The target was a type II toxin-antitoxin system VapC family toxin from the TACK group.

Target sequence: MKAVLDTRFFIASLESKDEQFKKWARLTLDALEKTANHGLVPSIVILELYKIQLERFGKDVAETRLNSVLKSKLHIINLDSAIAIQAAKLRCKYPQLPTADAVIAATAIKTGSDCVLTDDNHIKQIKETKTRWL

Starting minibinder sequence: NSSARGSGELSELSEVMISRLIEVEIAVPDEEDAAEAKALARAILRQEISPEEGYRQAIALIKRIAARADPEFRRELRAMIAELREQWRRENQ

All structures and binding effects described here were predicted by computation, and none is an experimental result.

The first variant changed binder Glu23 to Asp, and predicted affinity was much lower than for the parent sequence, the best design so far. In helix 1, Glu23 had rested against target Met1 and Asn37 and hydrogen bonded to Asn37. Asp kept the bond and the Met1 contact but no longer packed against Asn37, while binder Ile26 lost target Leu117. Since the charge was unchanged, the shorter reach may have been the problem.

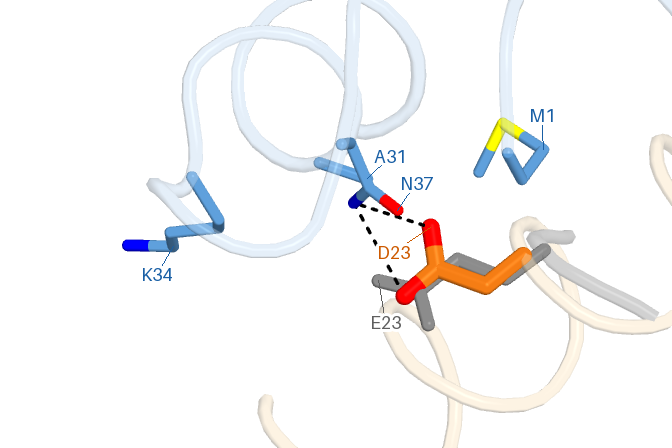
Binder Glu23 to Asp near target Met1, Lys34 and Asn37, with the old side chain gray, the new one orange and target residues blue. Only one of the repeated predictions is pictured each time, with dashes for its possible hydrogen bonds; the discussion ignores those that don't recur across predictions.

Editing binder Ile18 to Val, also in helix 1, was predicted to be tolerated. Ile had only grazed target Trp24 and Leu27, whereas Val settled against Leu27. Contacts were both gained and lost elsewhere, with no net benefit, so the parent sequence was retained.

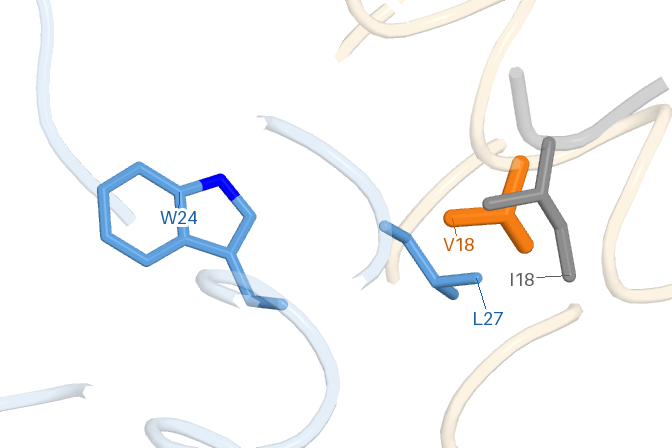
Binder Ile18 to Val beside target Trp24 and Leu27.

With Lys38 changed to Leu in helix 2, the binder was predicted to bind far worse. Lys38 had hydrogen bonded to the backbone of Trp133 and Leu134 at the target's C-terminus. Leu, which has no side-chain donor, lay against target Trp24 instead. Binder Glu25 and Val28 also lost their backbone bonds to the target, suggesting that the lysine helped hold this whole region in place.

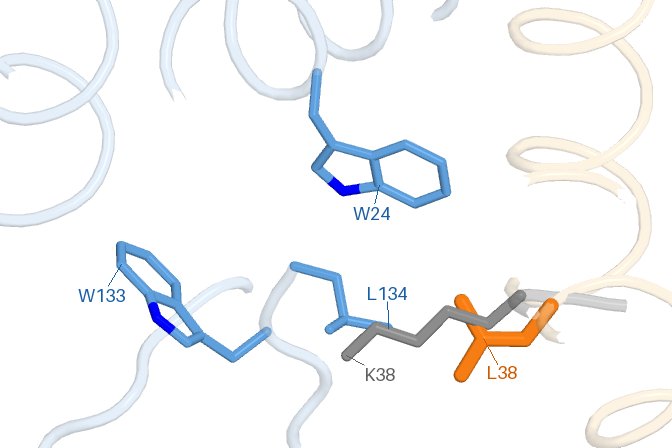
Binder Lys38 to Leu with target Trp24, Trp133 and Leu134.

Binder Arg42 to Tyr, one turn along helix 2, was expected to hurt. Arg had lain against target Trp24 and hydrogen bonded to the backbone of target Leu134. Tyr touched Leu134 but kept neither original interaction. Its rigid ring may have been less able than a flexible side chain to fit against Trp24.

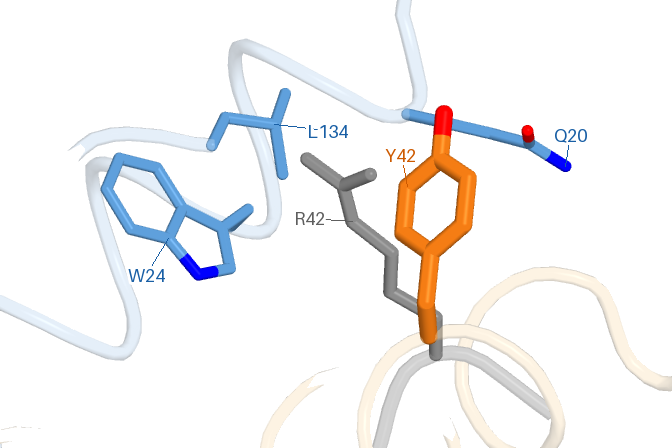
Binder Arg42 to Tyr with target Gln20, Trp24 and Leu134.

The edit of binder Lys38 to Phe was predicted to be severely damaging. The ring leaned on target Leu134 but could not replace the lysine's hydrogen bonds, and binder Glu25 again lost its backbone bond to target Arg132. Both aliphatic and aromatic contact thus appeared to be poor substitutes for an amino group here.

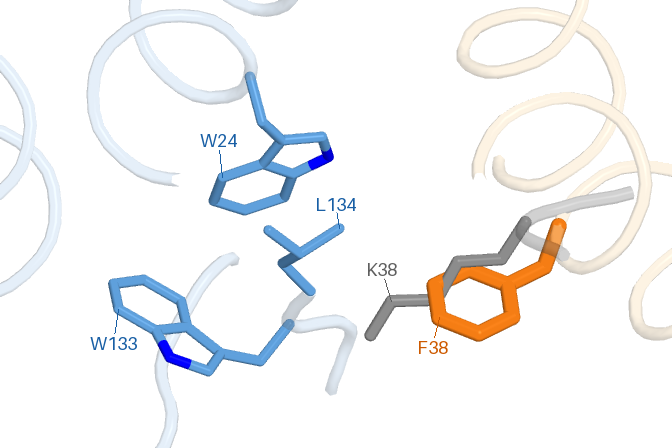
Binder Lys38 to Phe with target Trp24, Trp133 and Leu134.

A variant combining binder Ile22 to Val with Val28 to Thr had much lower predicted affinity. In helix 1, Ile22 had covered target Trp24, Leu27 and Thr28, and the smaller Val lost Leu27. In the following loop, Thr28 of the binder kept a backbone bond to target Lys130 but lost the one to Arg132. Either loss could have mattered, and the edits were not tested separately.

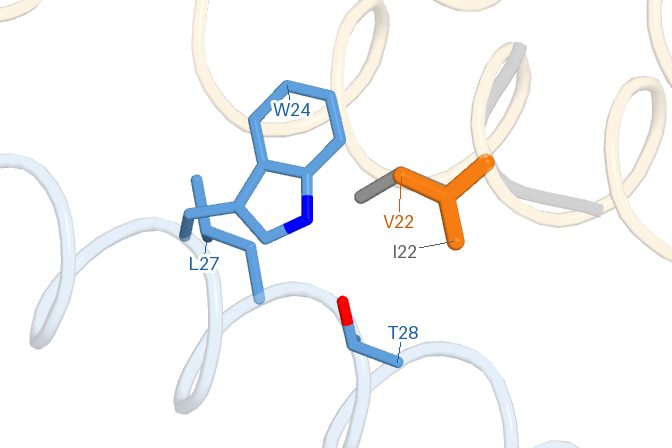
Binder Ile22 to Val against target Trp24, Leu27 and Thr28.

When binder Glu15 in helix 1 became Gln, predicted affinity was lower. Neither residue held a steady contact with the target, although binder Arg46 lost its hydrogen bond to target Gln20. The local contacts did not explain the result. Removing a negative charge may have weakened a longer-range attraction to basic target residues.

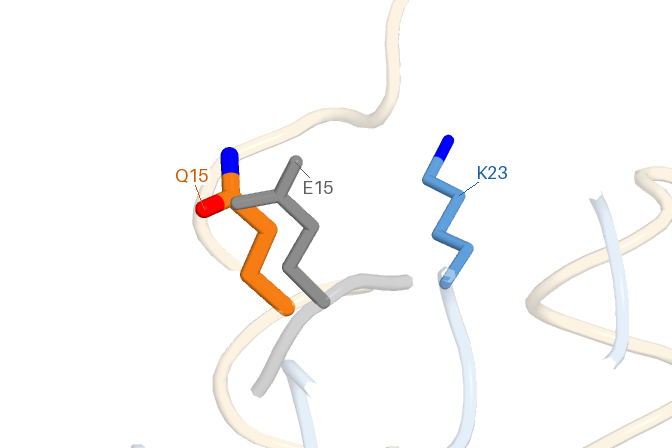
Binder Glu15 to Gln near target Lys23.

Binder Glu25 to Gln together with Ala27 to Val, both in helix 1, was predicted to bind worse. Gln25 preserved the backbone bond to target Arg132, added packing against that residue and hydrogen bonded to the backbone of target Trp133. Val27 touched target Met1, as Ala had. These apparent gains did not account for the decline, which could not be assigned to either edit.

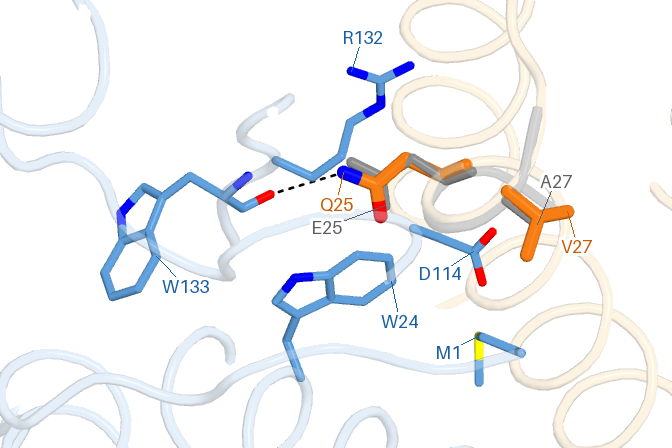
Binder Glu25 to Gln and Ala27 to Val with target Met1, Trp24, Arg132 and Trp133.

Replacing binder Ala41 with Gly in helix 2 was expected to help, and this variant became the parent sequence. Ala had pressed against target Trp24, which Gly only brushed, and binder Ile18 gained contact with target Leu27. Glycine usually destabilizes a helix, but removing the methyl group may have given the bulky indole room to sit more comfortably.

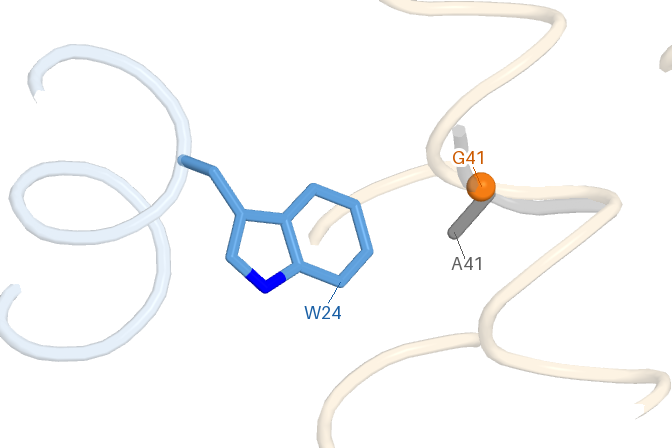
Binder Ala41 to Gly facing target Trp24.

Binder Glu25 to Ile, paired with Arg42 to Gln, was predicted to be advantageous, and both edits were carried forward. Ile25 retained the backbone bond to target Arg132 and added nonpolar contact with that residue and target Trp24. Gln42 stayed against Trp24 but gave up the bond to target Leu134, while binder Lys38 lost its bond to Trp133 and kept the one to Leu134. Better burial of Trp24 may have outweighed these polar losses, though neither edit could be credited alone.

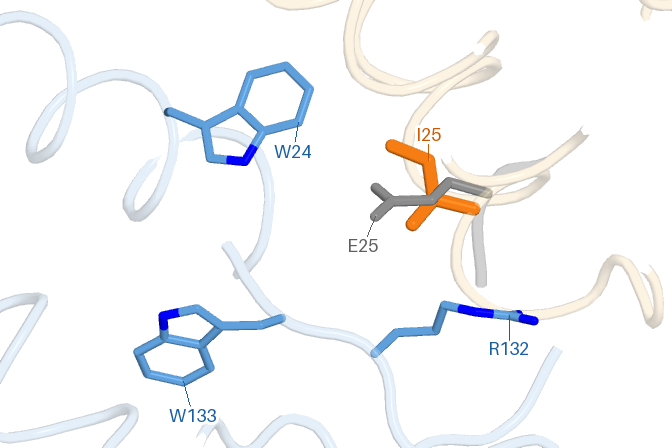
Binder Glu25 to Ile with target Trp24, Arg132 and Trp133.

Changing binder Asp30 to Trp left predicted affinity about the same, and the edit was not kept. From the loop between helices 1 and 2, both side chains made only glancing contact with target Arg132. The large ring evidently found no surface to cover.

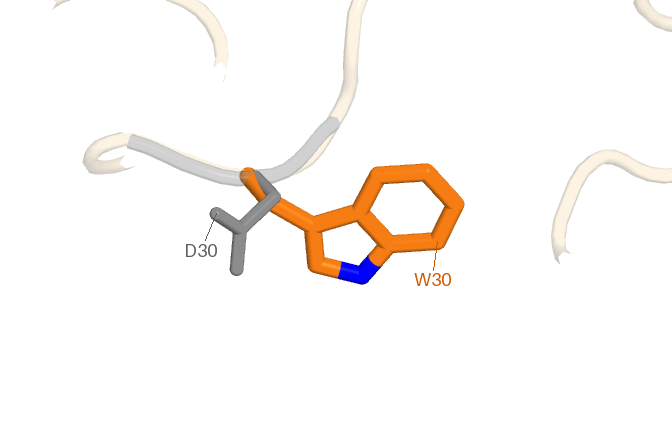
Binder Asp30 to Trp, with no target residue close enough to be drawn.

Binder Asp30 to Leu was predicted to be neutral, leaving the parent sequence unchanged. Leu likewise only skimmed target Arg132, and gains elsewhere, such as binder Ile26 meeting target Leu32, brought no advantage. The similar results for acidic, aromatic and aliphatic residues suggested that this position contributed little.

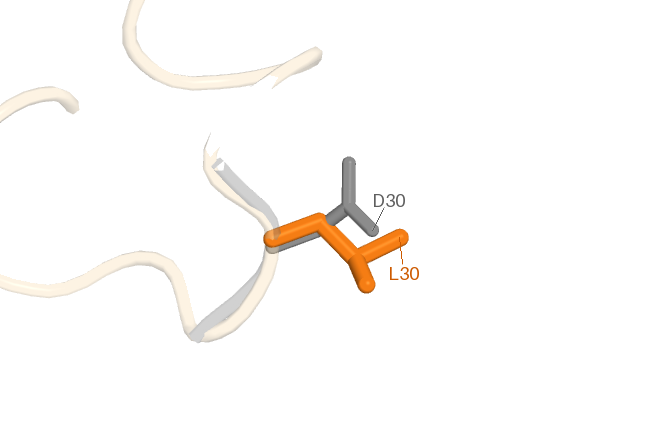
Binder Asp30 to Leu, with no target residue near enough to be shown.

The edit of binder Ile26 to Met, near the end of helix 1, was predicted to be tolerated but was not adopted. Ile had occupied a hydrophobic patch formed by target Met1, Ala3, Cys115 and Leu117. Met exchanged Ala3 for Leu32 and added a backbone bond to target Lys130. The patch seemed to accept either a branched or a flexible nonpolar side chain.

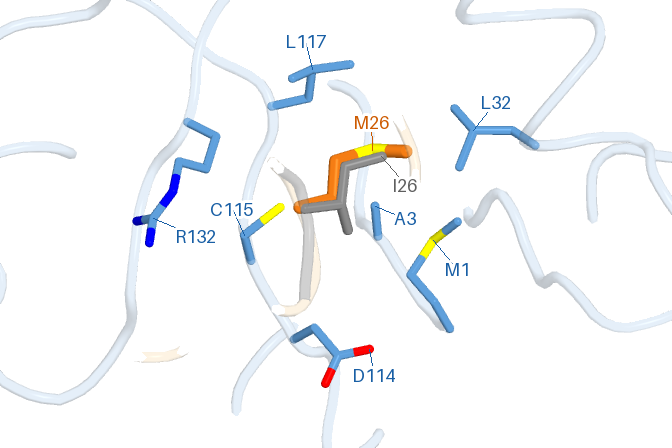
Binder Ile26 to Met among target Met1, Ala3, Leu32, Cys115 and Leu117.

With Glu23 changed to Lys, the binder was predicted to bind about as well as the parent sequence, which was retained. Glu23 had by now formed a salt bridge with target Lys34 alongside its hydrogen bond to Asn37. Lys lost both but stayed against target Met1. Set beside the earlier Asp variant, this suggested that side-chain length mattered more than charge, although the parent sequences differed.

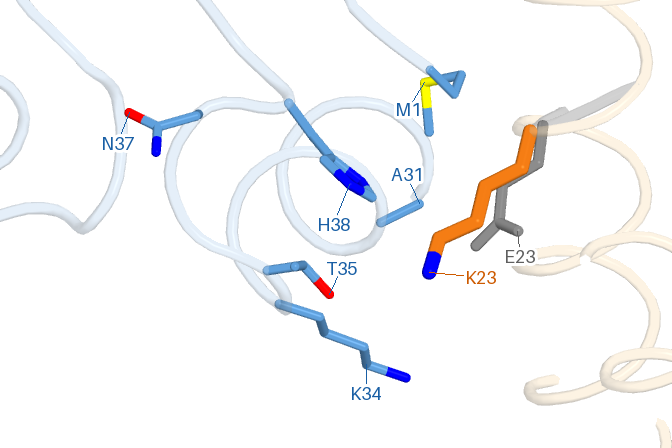
Binder Glu23 to Lys near target Met1, Lys34 and Asn37.

For binder Ala34 to Gln in helix 2, predicted affinity was lower. Both residues touched target Arg132, but with Gln present, binder Ile25 lost its packing against that arginine. The larger side chain may have crowded Arg132 out of a favorable position.

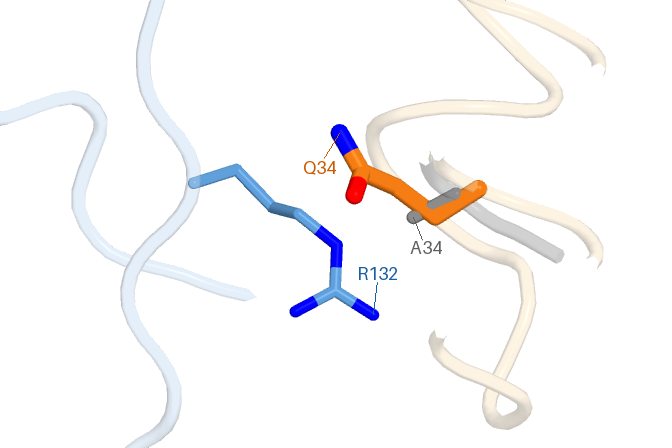
Binder Ala34 to Gln beside target Arg132.

The variant changing binder Ser19 to Lys in helix 1 was predicted to bind better and became the parent sequence. Ser had scarcely reached target Ala31 and Lys34, whereas Lys extended across target Leu27, Asp30 and Ala31. Binder Glu15 also gained a salt bridge with target Arg26 and contact with Leu27. The lysine's methylene groups probably supplied useful packing, and its charge may have suited the acidic Asp30, although no salt bridge to it was modelled.

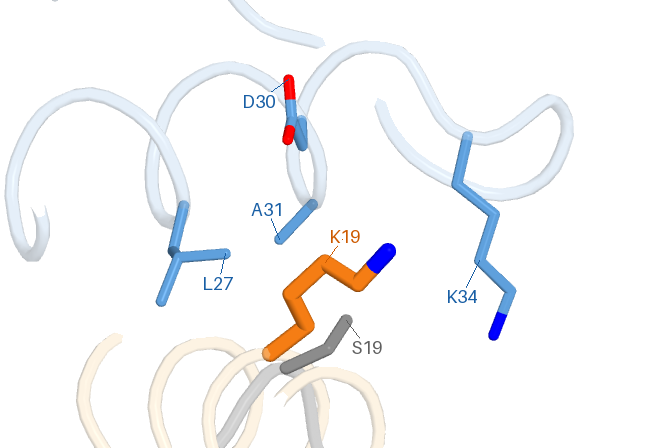
Binder Ser19 to Lys with target Leu27, Asp30, Ala31 and Lys34.

Shortening binder Arg46 to Ala in helix 2 made no clear difference to predicted affinity, so Arg was kept. Its hydrogen bond and packing with target Gln20 dwindled to a faint contact, and binder Glu15 lost its salt bridge with target Arg26. These polar interactions appeared dispensable, perhaps because water could replace them.

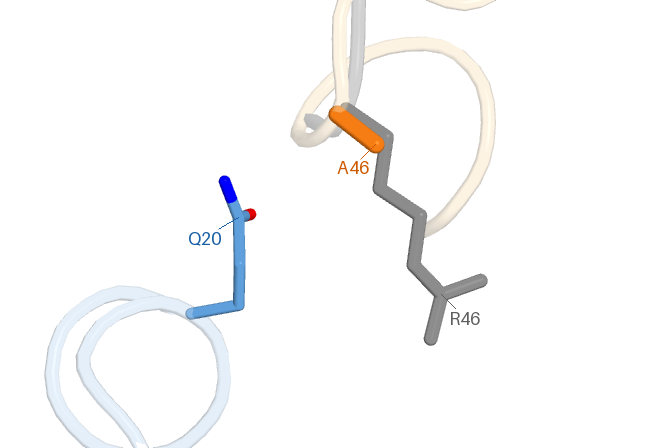
Binder Arg46 to Ala near target Gln20.

Binder Lys19 to Leu combined with Lys38 to Ser was expected to hurt greatly. Leu19 kept contact with target Asp30 and Ala31 but lost Leu27, and the short Ser38 no longer hydrogen bonded to target Leu134. The earlier edits at position 38 made that loss a plausible cause, but the share of each edit remained unknown.

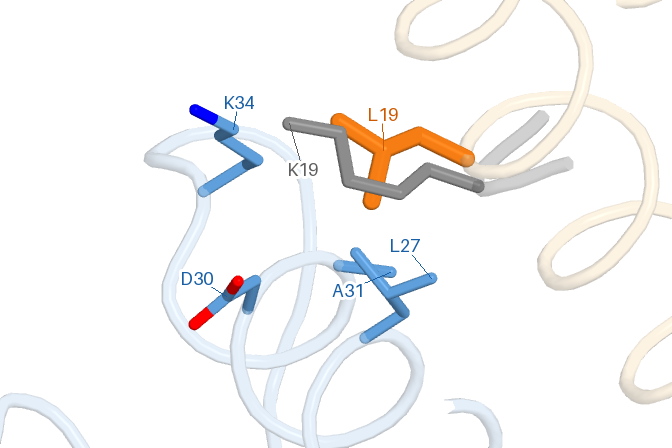
Binder Lys19 to Leu with target Leu27, Asp30, Ala31 and Lys34.

The best design overall carried Ser19 to Lys, Glu25 to Ile, Ala41 to Gly and Arg42 to Gln. It was predicted to bind far better than the starting binder, and its interface was modelled with confidence.

Final sequence: NSSARGSGELSELSEVMIKRLIEVIIAVPDEEDAAEAKALGQAILRQEISPEEGYRQAIALIKRIAARADPEFRRELRAMIAELREQWRRENQ

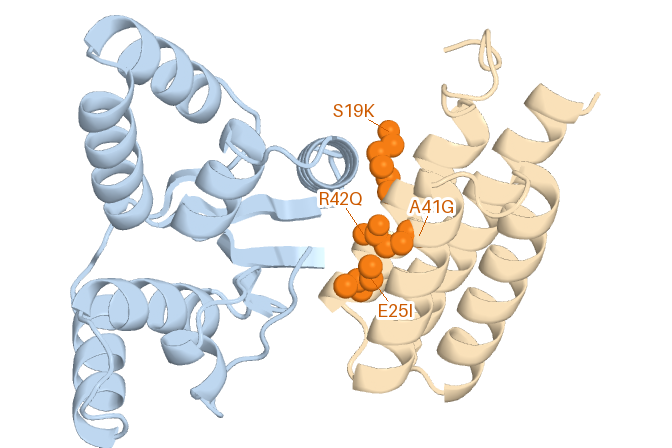
The final complex, with the target pale blue, the binder pale orange and side chains that differ from the start as orange spheres.

Overall, the predictions favored a binder that covered target Trp24 and Leu27 without crowding them. The preferred arrangement had Ile22 and Ile25 as nonpolar contacts, Gly41 leaving room, and Gln42 and Leu45 alongside Trp24, although Ile22, Ile25 and Gln42 were judged only in paired edits and Leu45 was never varied. Long side chains suited binder positions 19 and 23, and either Ile or Met at 26 suited the patch around target Met1 and Leu117. At the target's C-terminal end, the predictions favored Lys38 bonding to the Leu134 backbone and a small residue at binder position 34, in designs that also kept backbone bonds to target Lys130 and Arg132.

The edits to avoid, by these predictions, were replacing binder Lys38, shortening Glu23 to Asp, neutralizing Glu15 with Gln, enlarging Ala34 to Gln and placing Tyr at 42. The edits tried at binder positions 18, 30 and 46 had little effect on predicted affinity.